# Mutations in a nanobody modelled against a HEPN domain-containing protein

Target, a HEPN domain-containing protein: MKDEVKNWIDSARYDFETAENLFASGRYIYTVFMCHLSLEKMIKAKIEEITGKAPPRSHDLEYLLSIAGLSPDKEAEIFISEISNLSIVTRYPGDFHRMLKDFSKVRTEFILNKTKEIIEWIKKCLTP

Starting nanobody, numbered sequentially: QVKLEESGGGLVQAGGSLRLSCAASGSISNFYAMGWFRQAPGKEREFVADINLSNGSTYYADSVKGRFTIYRDNYKNTVYLQMNSLKPEDTAVYYCNAFNELRLRSYWGQGTQVTVSS

Computed backbone of the complex, before any changes:
């Protein structure tokens, strides 16, 4: 595994652990933000692996998935599409806070768990 | 498309009880949770209670723990909020809410008014 790919993976892991800590502290809007960031970095790890080049600076997970050549199942594809849209909204903090004020523990827990599943799936798609 | 219809609101004396109902019409197969939020005049909408539709786990805002109970009729698309020991600060419009796990977004009812007099 190349150092650049390992750096993306390590950074994604750090971000997901941050999401877990924020969830445990009841900081749900930032839990969701860190989930998105962790997914972005995992997909970028795959892009770096197959291209040998720095990934695009995009935050659009659907776009990044297409470059990575990753084919998640339908449920994961839909989840990634929807959380990518949430990331676009979070670039405008006022909108992000309004949108995520409605997120409860139950709903944030769903996002956290689904994110973990997809991260583990992407890890299996990487060459050991 | 899901439609959410709240009922059970009204005027009650402090210390009294009310039970709110939220009936969902349409398919809820993609819904992870249903719950209640409330909004008092001039205030932001705040979380009250939530129930996981698959495993029945419940979660409450600190301000209502021990006084409110959320539960589901397993044979109906209906969620209830039993509100006991009501206080004037519980006065608000109460909104039913359902969270779609595919869209990662909430669907809202029209709300039901709860007024607690001192």
């Amino acid at each position: 595994m190349k150092d650049e790919v390992k750096n993306w993976i390590d950074s994604a892991r750090y971000d997901f652990e941050t999401a877990e800590n924020l969830f445990a502290s009841g900081r749900y809007i930032y839990t969701v933000f860190m989930c998105h960031l962790s997914l972005e970095k995992m997909i970028k790890a795959k892009i770096e692996e197959i291209t040998g080049k720095a990934p695009p600076r995009s935050h659009d997970l659907e776009y990044l998935l297409s470059i990575a050549g990753l084919s998640p199942d339908k449920e994961a594809e839909i989840f990634i599409s929807e959380i990518s849209n949430l990331s676009i909204v979070t670039r405008y903090p006022g909108d992000f806070h309004r949108m995520l004020k409605d997120f409860s523990k139950v709903r944030t827990e769903f996002i956290l768990n689904k994110t973990k599943e997809i991260i583990e799936w992407i890890k299996k798609c990487l060459t050991p | 498309q899901v439609k959410l219809e709240e009922s059970g609101g009204g005027l009650v004396q402090a210390g009294g009880s009310l039970r709110l109902s939220c009936a969902a019409s349409g398919s809820i197969s993609n819904f992870y949770a249903m719950g209640w939020f409330r909004q008092a005049p001039g205030k932001e909408r705040e979380f009250v209670a939530d129930i996981n539709l698959s495993n029945g786990s419940t979660y409450y805002a600190d301000s209502v723990k021990g006084r409110f109970t959320i539960y589901r009729d397993n044979y109906k698309n209906t969620v209830y909020l039993q509100m006991n020991s009501l206080k004037p600060e519980d006065t608000a419009v109460y909104y039913c809410n359902a969270f779609n796990e595919l869209r990662l977004r909430s669907y809202w009812g029209q709300g039901t008014q709860v007024t607690v007099s001192s």

All structures and binding outcomes here come from computed models of the interface, not from measurement.

## N52L+F99Y

Owing to N52L+F99Y, the complex is predicted to weaken. In the parent sequence, binder N52 (CDR2) grazes target V106, and F99 (CDR3) rests against target F103 and R107. The candidate cannot be placed reliably, so contacts do not explain the loss, and both mutations are dropped.

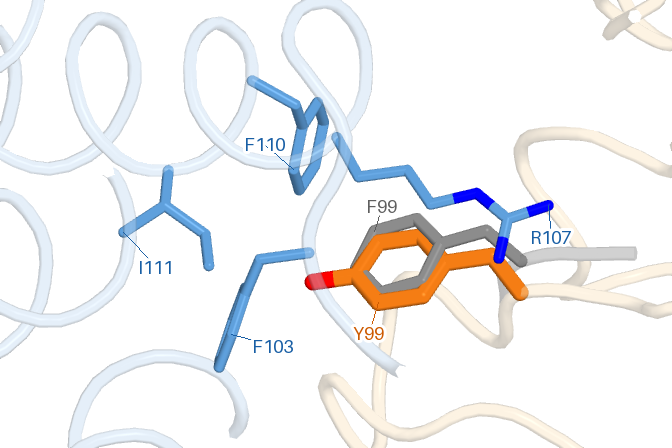
F99Y near target F103, R107, F110 and I111, with the old side chain gray, the new one orange and target residues blue. The close-ups each come from a single predicted structure, whose polar contacts are dashed; the text follows the consensus of the predictions, so the two can differ.

## N52S+F99W

The N52S+F99W candidate is predicted to bind far more tightly than the parent sequence. Binder S52 stays marginal to target V106. W99 keeps target R107, trades F103 for F110 and I111, and hydrogen-bonds to the target's D102 backbone, while binder L104 leaves F110. The larger indole plausibly covers this hydrophobic patch better, although its effect is not isolated. Both mutations are carried forward.

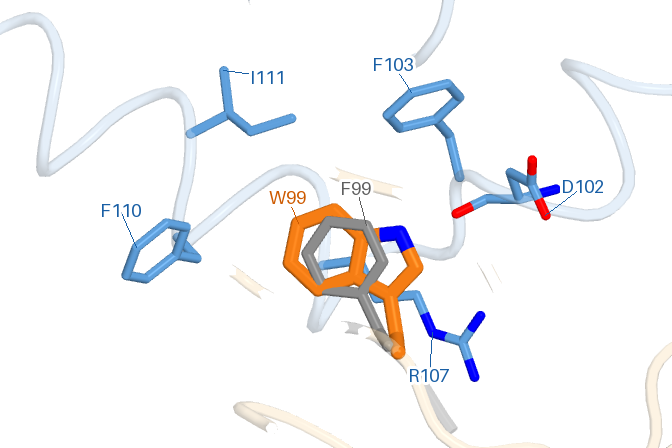
F99W with target D102, F103, R107, F110 and I111.

## L102T+S106D

For L102T+S106D, predicted binding is higher. In CDR3, T102 retains the leucine's contact with target I78. Binder S106 hydrogen-bonded to target D102 and R107; D106 instead forms a salt bridge with R107, which binder D50 gives up, and sits near the like-charged D102. Binder Y59 also gains target Y28. The new ion pair may outweigh the repulsion, and both mutations are kept.

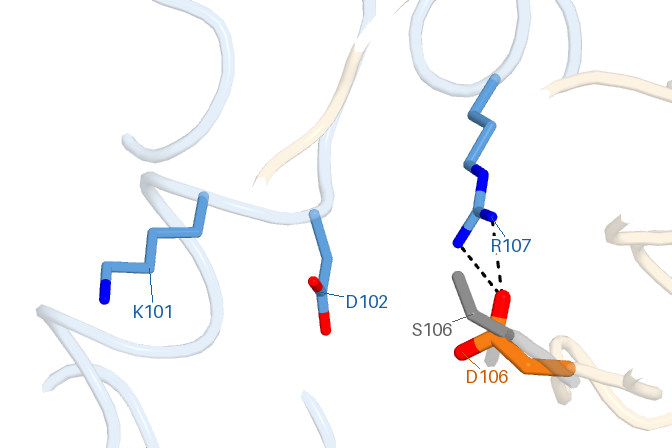
S106D beside target K101, D102 and R107.

## W99F+T102M

The W99F+T102M candidate, set against the parent sequence, is a much weaker binder in the model. Binder W99 had covered target R107, F110 and I111, and T102 had met target I78, but no dependable arrangement now emerges. Shrinking the ring may be costly, though methionine could share the blame. The parent sequence stands.

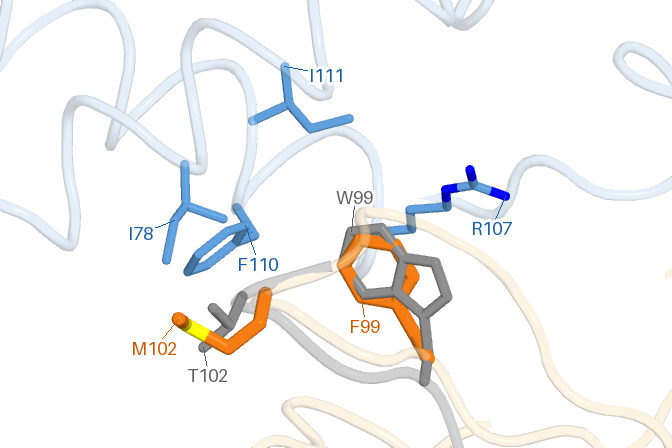
W99F+T102M with target I78, R107, F110 and I111.

## S52G+T58S

It is S52G+T58S that is evaluated next, and the result is a looser predicted binder. Both CDR2 positions only skim target V106, before and after, and binder framework residue F37 loses target D102. These small changes explain little, although glycine may make the loop more flexible. Neither mutation is retained.

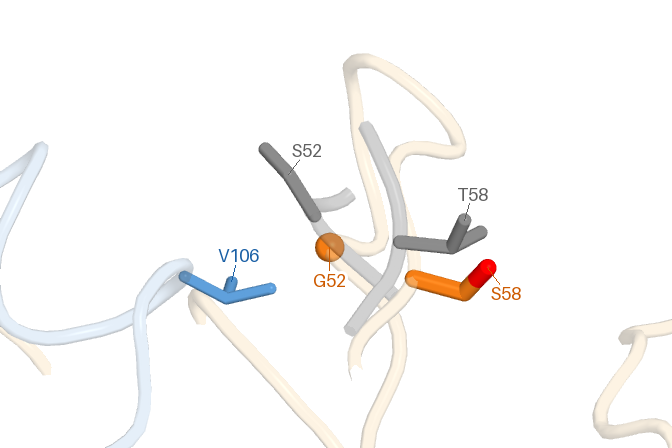
S52G+T58S near target V106.

## Y32I+S57F

With Y32I+S57F in place, the binder is predicted to fall far short of the parent sequence. In CDR1, Y32 lay against target V106 and F110, whereas I32 reaches only F110. In CDR2, phenylalanine cannot reproduce the hydrogen bond from S57 to target E109. Binder R105 also loses its salt bridge to target E82. The missing polar contacts may contribute, and the candidate is set aside.

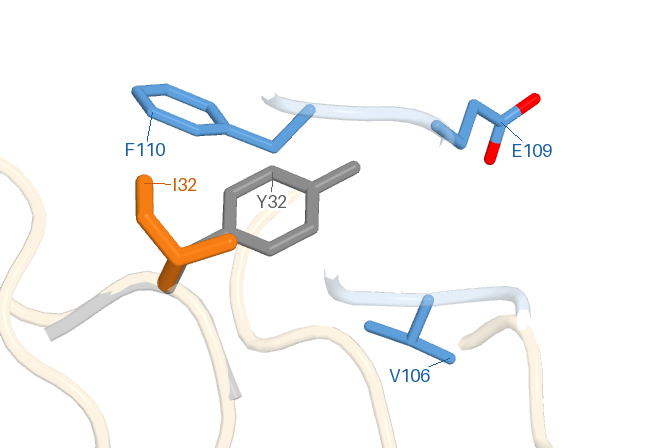
Y32I with target V106, E109 and F110.

## Y32M+E101L

Owing to Y32M+E101L, the modelled complex weakens sharply. Binder M32 keeps no consistent hold on the target. L101 (CDR3) preserves contact with target F110 and removes an acid from beside target E75. However, binder W99 loses F110, and binder R105 loses target E82. Reduced aromatic packing may outweigh the charge relief, and the parent sequence is unchanged.

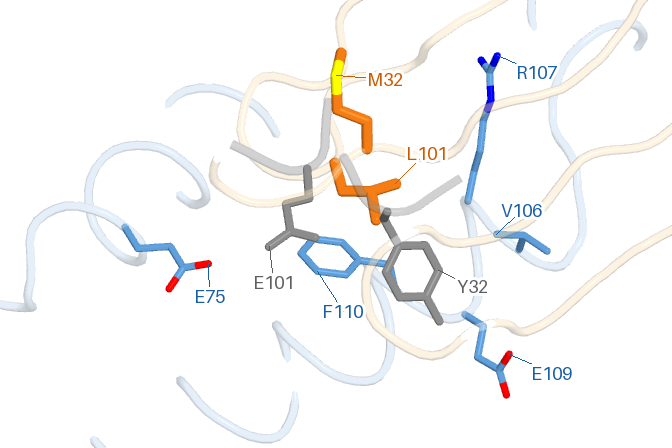
Y32M+E101L among target E75, V106, R107, E109 and F110.

## D50N+Y59L

The D50N+Y59L candidate is expected to bind far less tightly than the parent sequence. In CDR2, D50 had hydrogen-bonded to S104 in a target loop and touched target V106, while Y59 spanned target Y28, S104 and K105. The new complex has no trustworthy geometry. Losing either the carboxylate or the broad ring could be responsible, and both mutations are discarded.

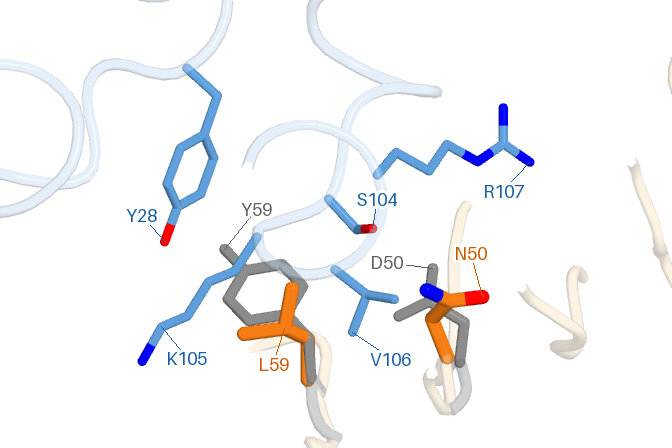
D50N+Y59L laid onto the parent sequence's pose, with target Y28, S104, K105, V106 and R107.

## S57N+Y59V

For S57N+Y59V, computed binding is much lower. The mutations replace the binder serine bonded to target E109 and the tyrosine lying across target Y28, S104 and K105, and the model leaves the binding mode unresolved. Leucine and valine at binder position 59 both accompany large losses, suggesting a need for the ring without isolating it. Neither mutation is adopted.

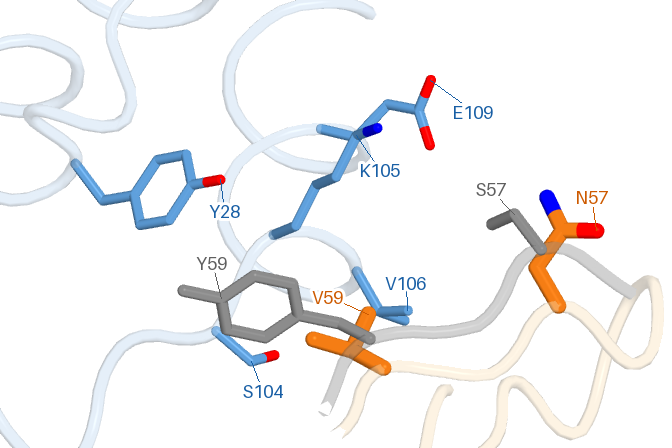
S57N+Y59V with target Y28, S104, K105, V106 and E109.

## Y32N+T102K

The Y32N+T102K candidate, set against the parent sequence, is a far weaker predicted binder. Binder N32 keeps target F110 but not V106. Where T102 sat against target I78, K102 only brushes I78 and E82, forming no salt bridge. A long, charged side chain may suit this hydrophobic spot poorly. The candidate is dropped.

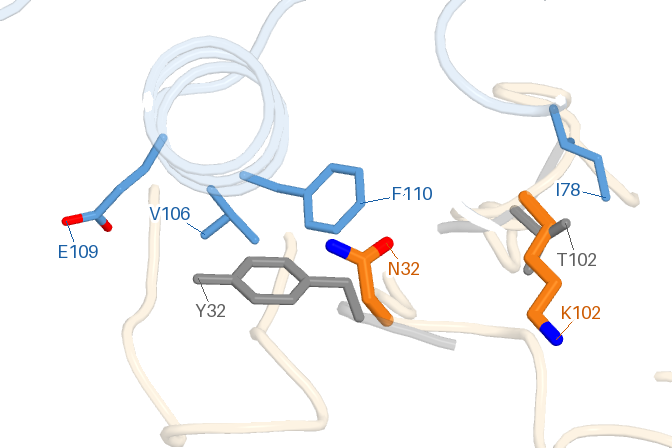
Y32N+T102K near target I78, V106, E109 and F110.

## S52M+D106Q

S52M+D106Q is evaluated next, and the resulting binder is modelled as much looser than the parent sequence. Neutral glutamine cannot replace the salt bridge from binder D106 to target R107, and methionine adds bulk where S52 scarcely met target V106. With no credible placement of the candidate, either explanation remains an inference. The parent sequence is retained.

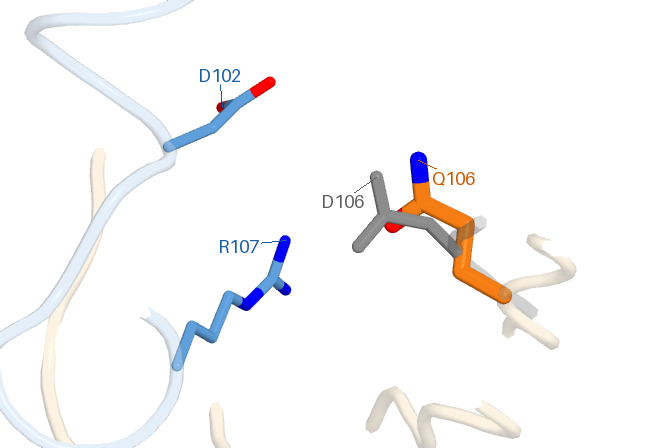
D106Q laid onto the parent sequence's pose, beside target D102 and R107.

## Y32S+E101S

With Y32S+E101S in place, the binder is predicted to outbind the parent sequence. Both serines touch target F110, although binder position 32 gives up target V106 and position 101 no longer holds an acid near target E75. Binder S54 gains F110, and T102 gains contact with E75 and a hydrogen bond to target K114. Binder R105 loses its salt bridge to target E82, so that pair appears dispensable. Small, neutral side chains may let the loops settle closer. Both mutations are carried forward.

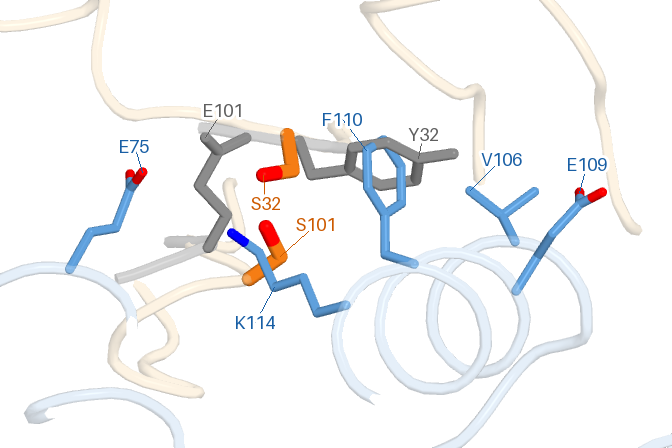
Y32S+E101S with target E75, V106, E109, F110 and K114.

## D50F+L104P

Owing to D50F+L104P, the complex is predicted to weaken greatly, and its geometry becomes uncertain. Phenylalanine removes the group through which binder D50 bonded to target S104. Proline shortens and constrains the CDR3 position where L104 nestled against target E82, I83 and I111. Either could be disruptive, and neither is kept.

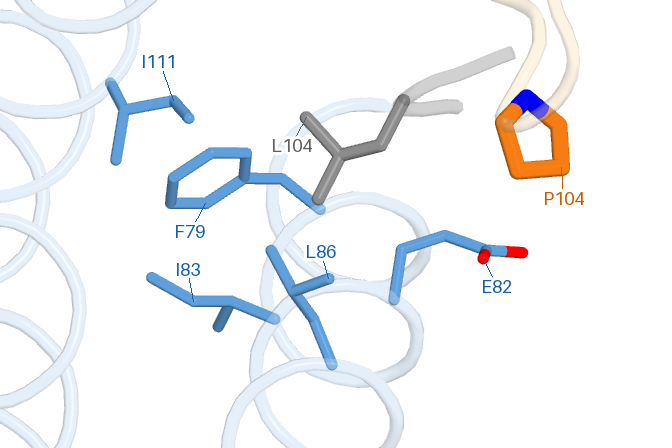
L104P laid onto the parent sequence's pose, with target F79, E82, I83, L86 and I111.

## T58S+S101R

The T58S+S101R candidate binds far less tightly than the parent sequence in the prediction. Binder position 58 still only grazes target V106. R101 keeps target F110 and adds a salt bridge to target E75, while binder R103 pairs with target E82. Yet binder S54 loses F110, and T102 loses its packing with E75 and its bond to target K114. Arginine may displace a close fit that the added ion pairs cannot replace. The candidate is discarded.

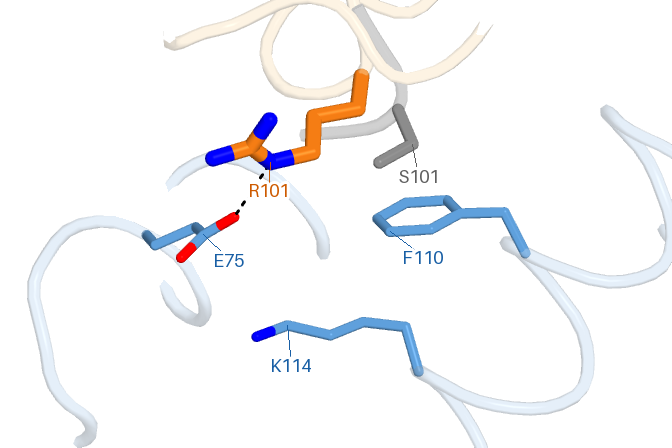
S101R with target E75, F110 and K114.

## S57K+T58R

For S57K+T58R, expected binding is much lower. Both original binder residues lay at the fringe of target V106, with S57 also near target E109. The candidate has no reliable docked position, so contacts give no explanation. Adding long cations close to target K105 could be unfavorable. The parent sequence stays.

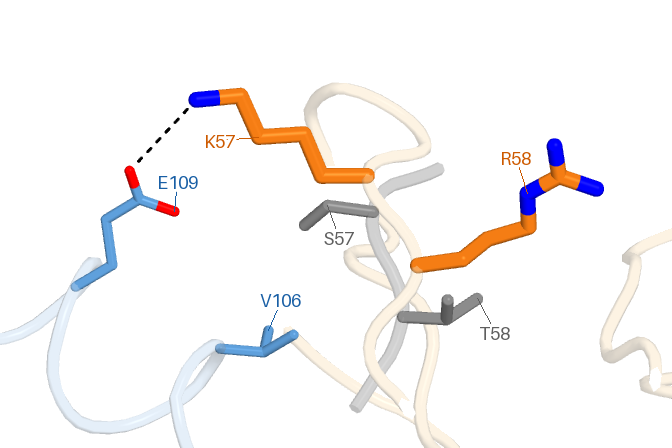
S57K+T58R near target V106 and E109.

## S32A+T102S

The S32A+T102S candidate, set against the parent sequence, is a weaker predicted binder. Binder A32 still meets target F110. T102 had hydrogen-bonded to target E75 and K114 and leaned on I78, whereas S102 only skims target I78 and F79. Binder S54 and L104 lose target F110 and I111, respectively. Threonine's methyl group may help seat its hydroxyl. Neither mutation is kept.

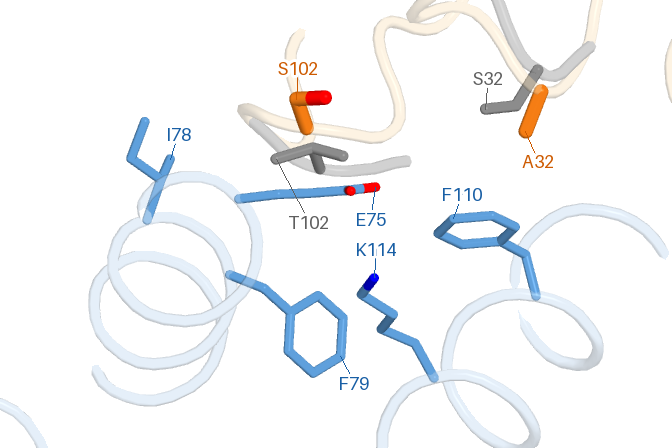
S32A+T102S with target E75, I78, F79, F110 and K114.

## What the predictions favor

The best design carries Y32S+N52S+F99W+E101S+L102T+S106D. It has a confidently modelled interface and is predicted to bind far better than the starting nanobody.

Final sequence: QVKLEESGGGLVQAGGSLRLSCAASGSISNFSAMGWFRQAPGKEREFVADISLSNGSTYYADSVKGRFTIYRDNYKNTVYLQMNSLKPEDTAVYYCNAWNSTRLRDYWGQGTQVTVSS

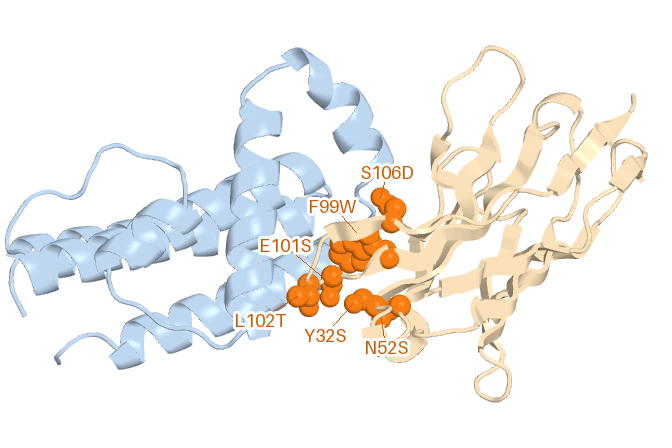
The whole final complex, with the target pale blue, the binder pale orange and side chains that differ from the start as orange spheres.

On the target's helices, the predictions favor a large aromatic at binder position 99 over target R107, F110 and I111, with binder L104 supplying hydrophobic contact to target I83 and I111. Threonine at binder position 102 suits the mixed surface of target E75, I78 and K114. Target R107 takes a salt bridge from binder D106 and a hydrogen bond from binder N97. Serines at binder positions 32, 54 and 101 fit around target F110.

Around the target's S104 loop, the models favor keeping binder D50 as a hydrogen-bond partner and binder Y59 as a broad ring. Binder framework residues F47 and E44, never varied, meet target S104 and K101, respectively.

The predictions argue against bulky replacements at binder positions 52, 57 and 101, long side chains at 102, proline at 104, and giving up the rings at 59 and 99 or the acids at 50 and 106. Extra salt bridges appear to be poor compensation for lost packing. Because every candidate pairs mutations, each single-position preference remains an inference.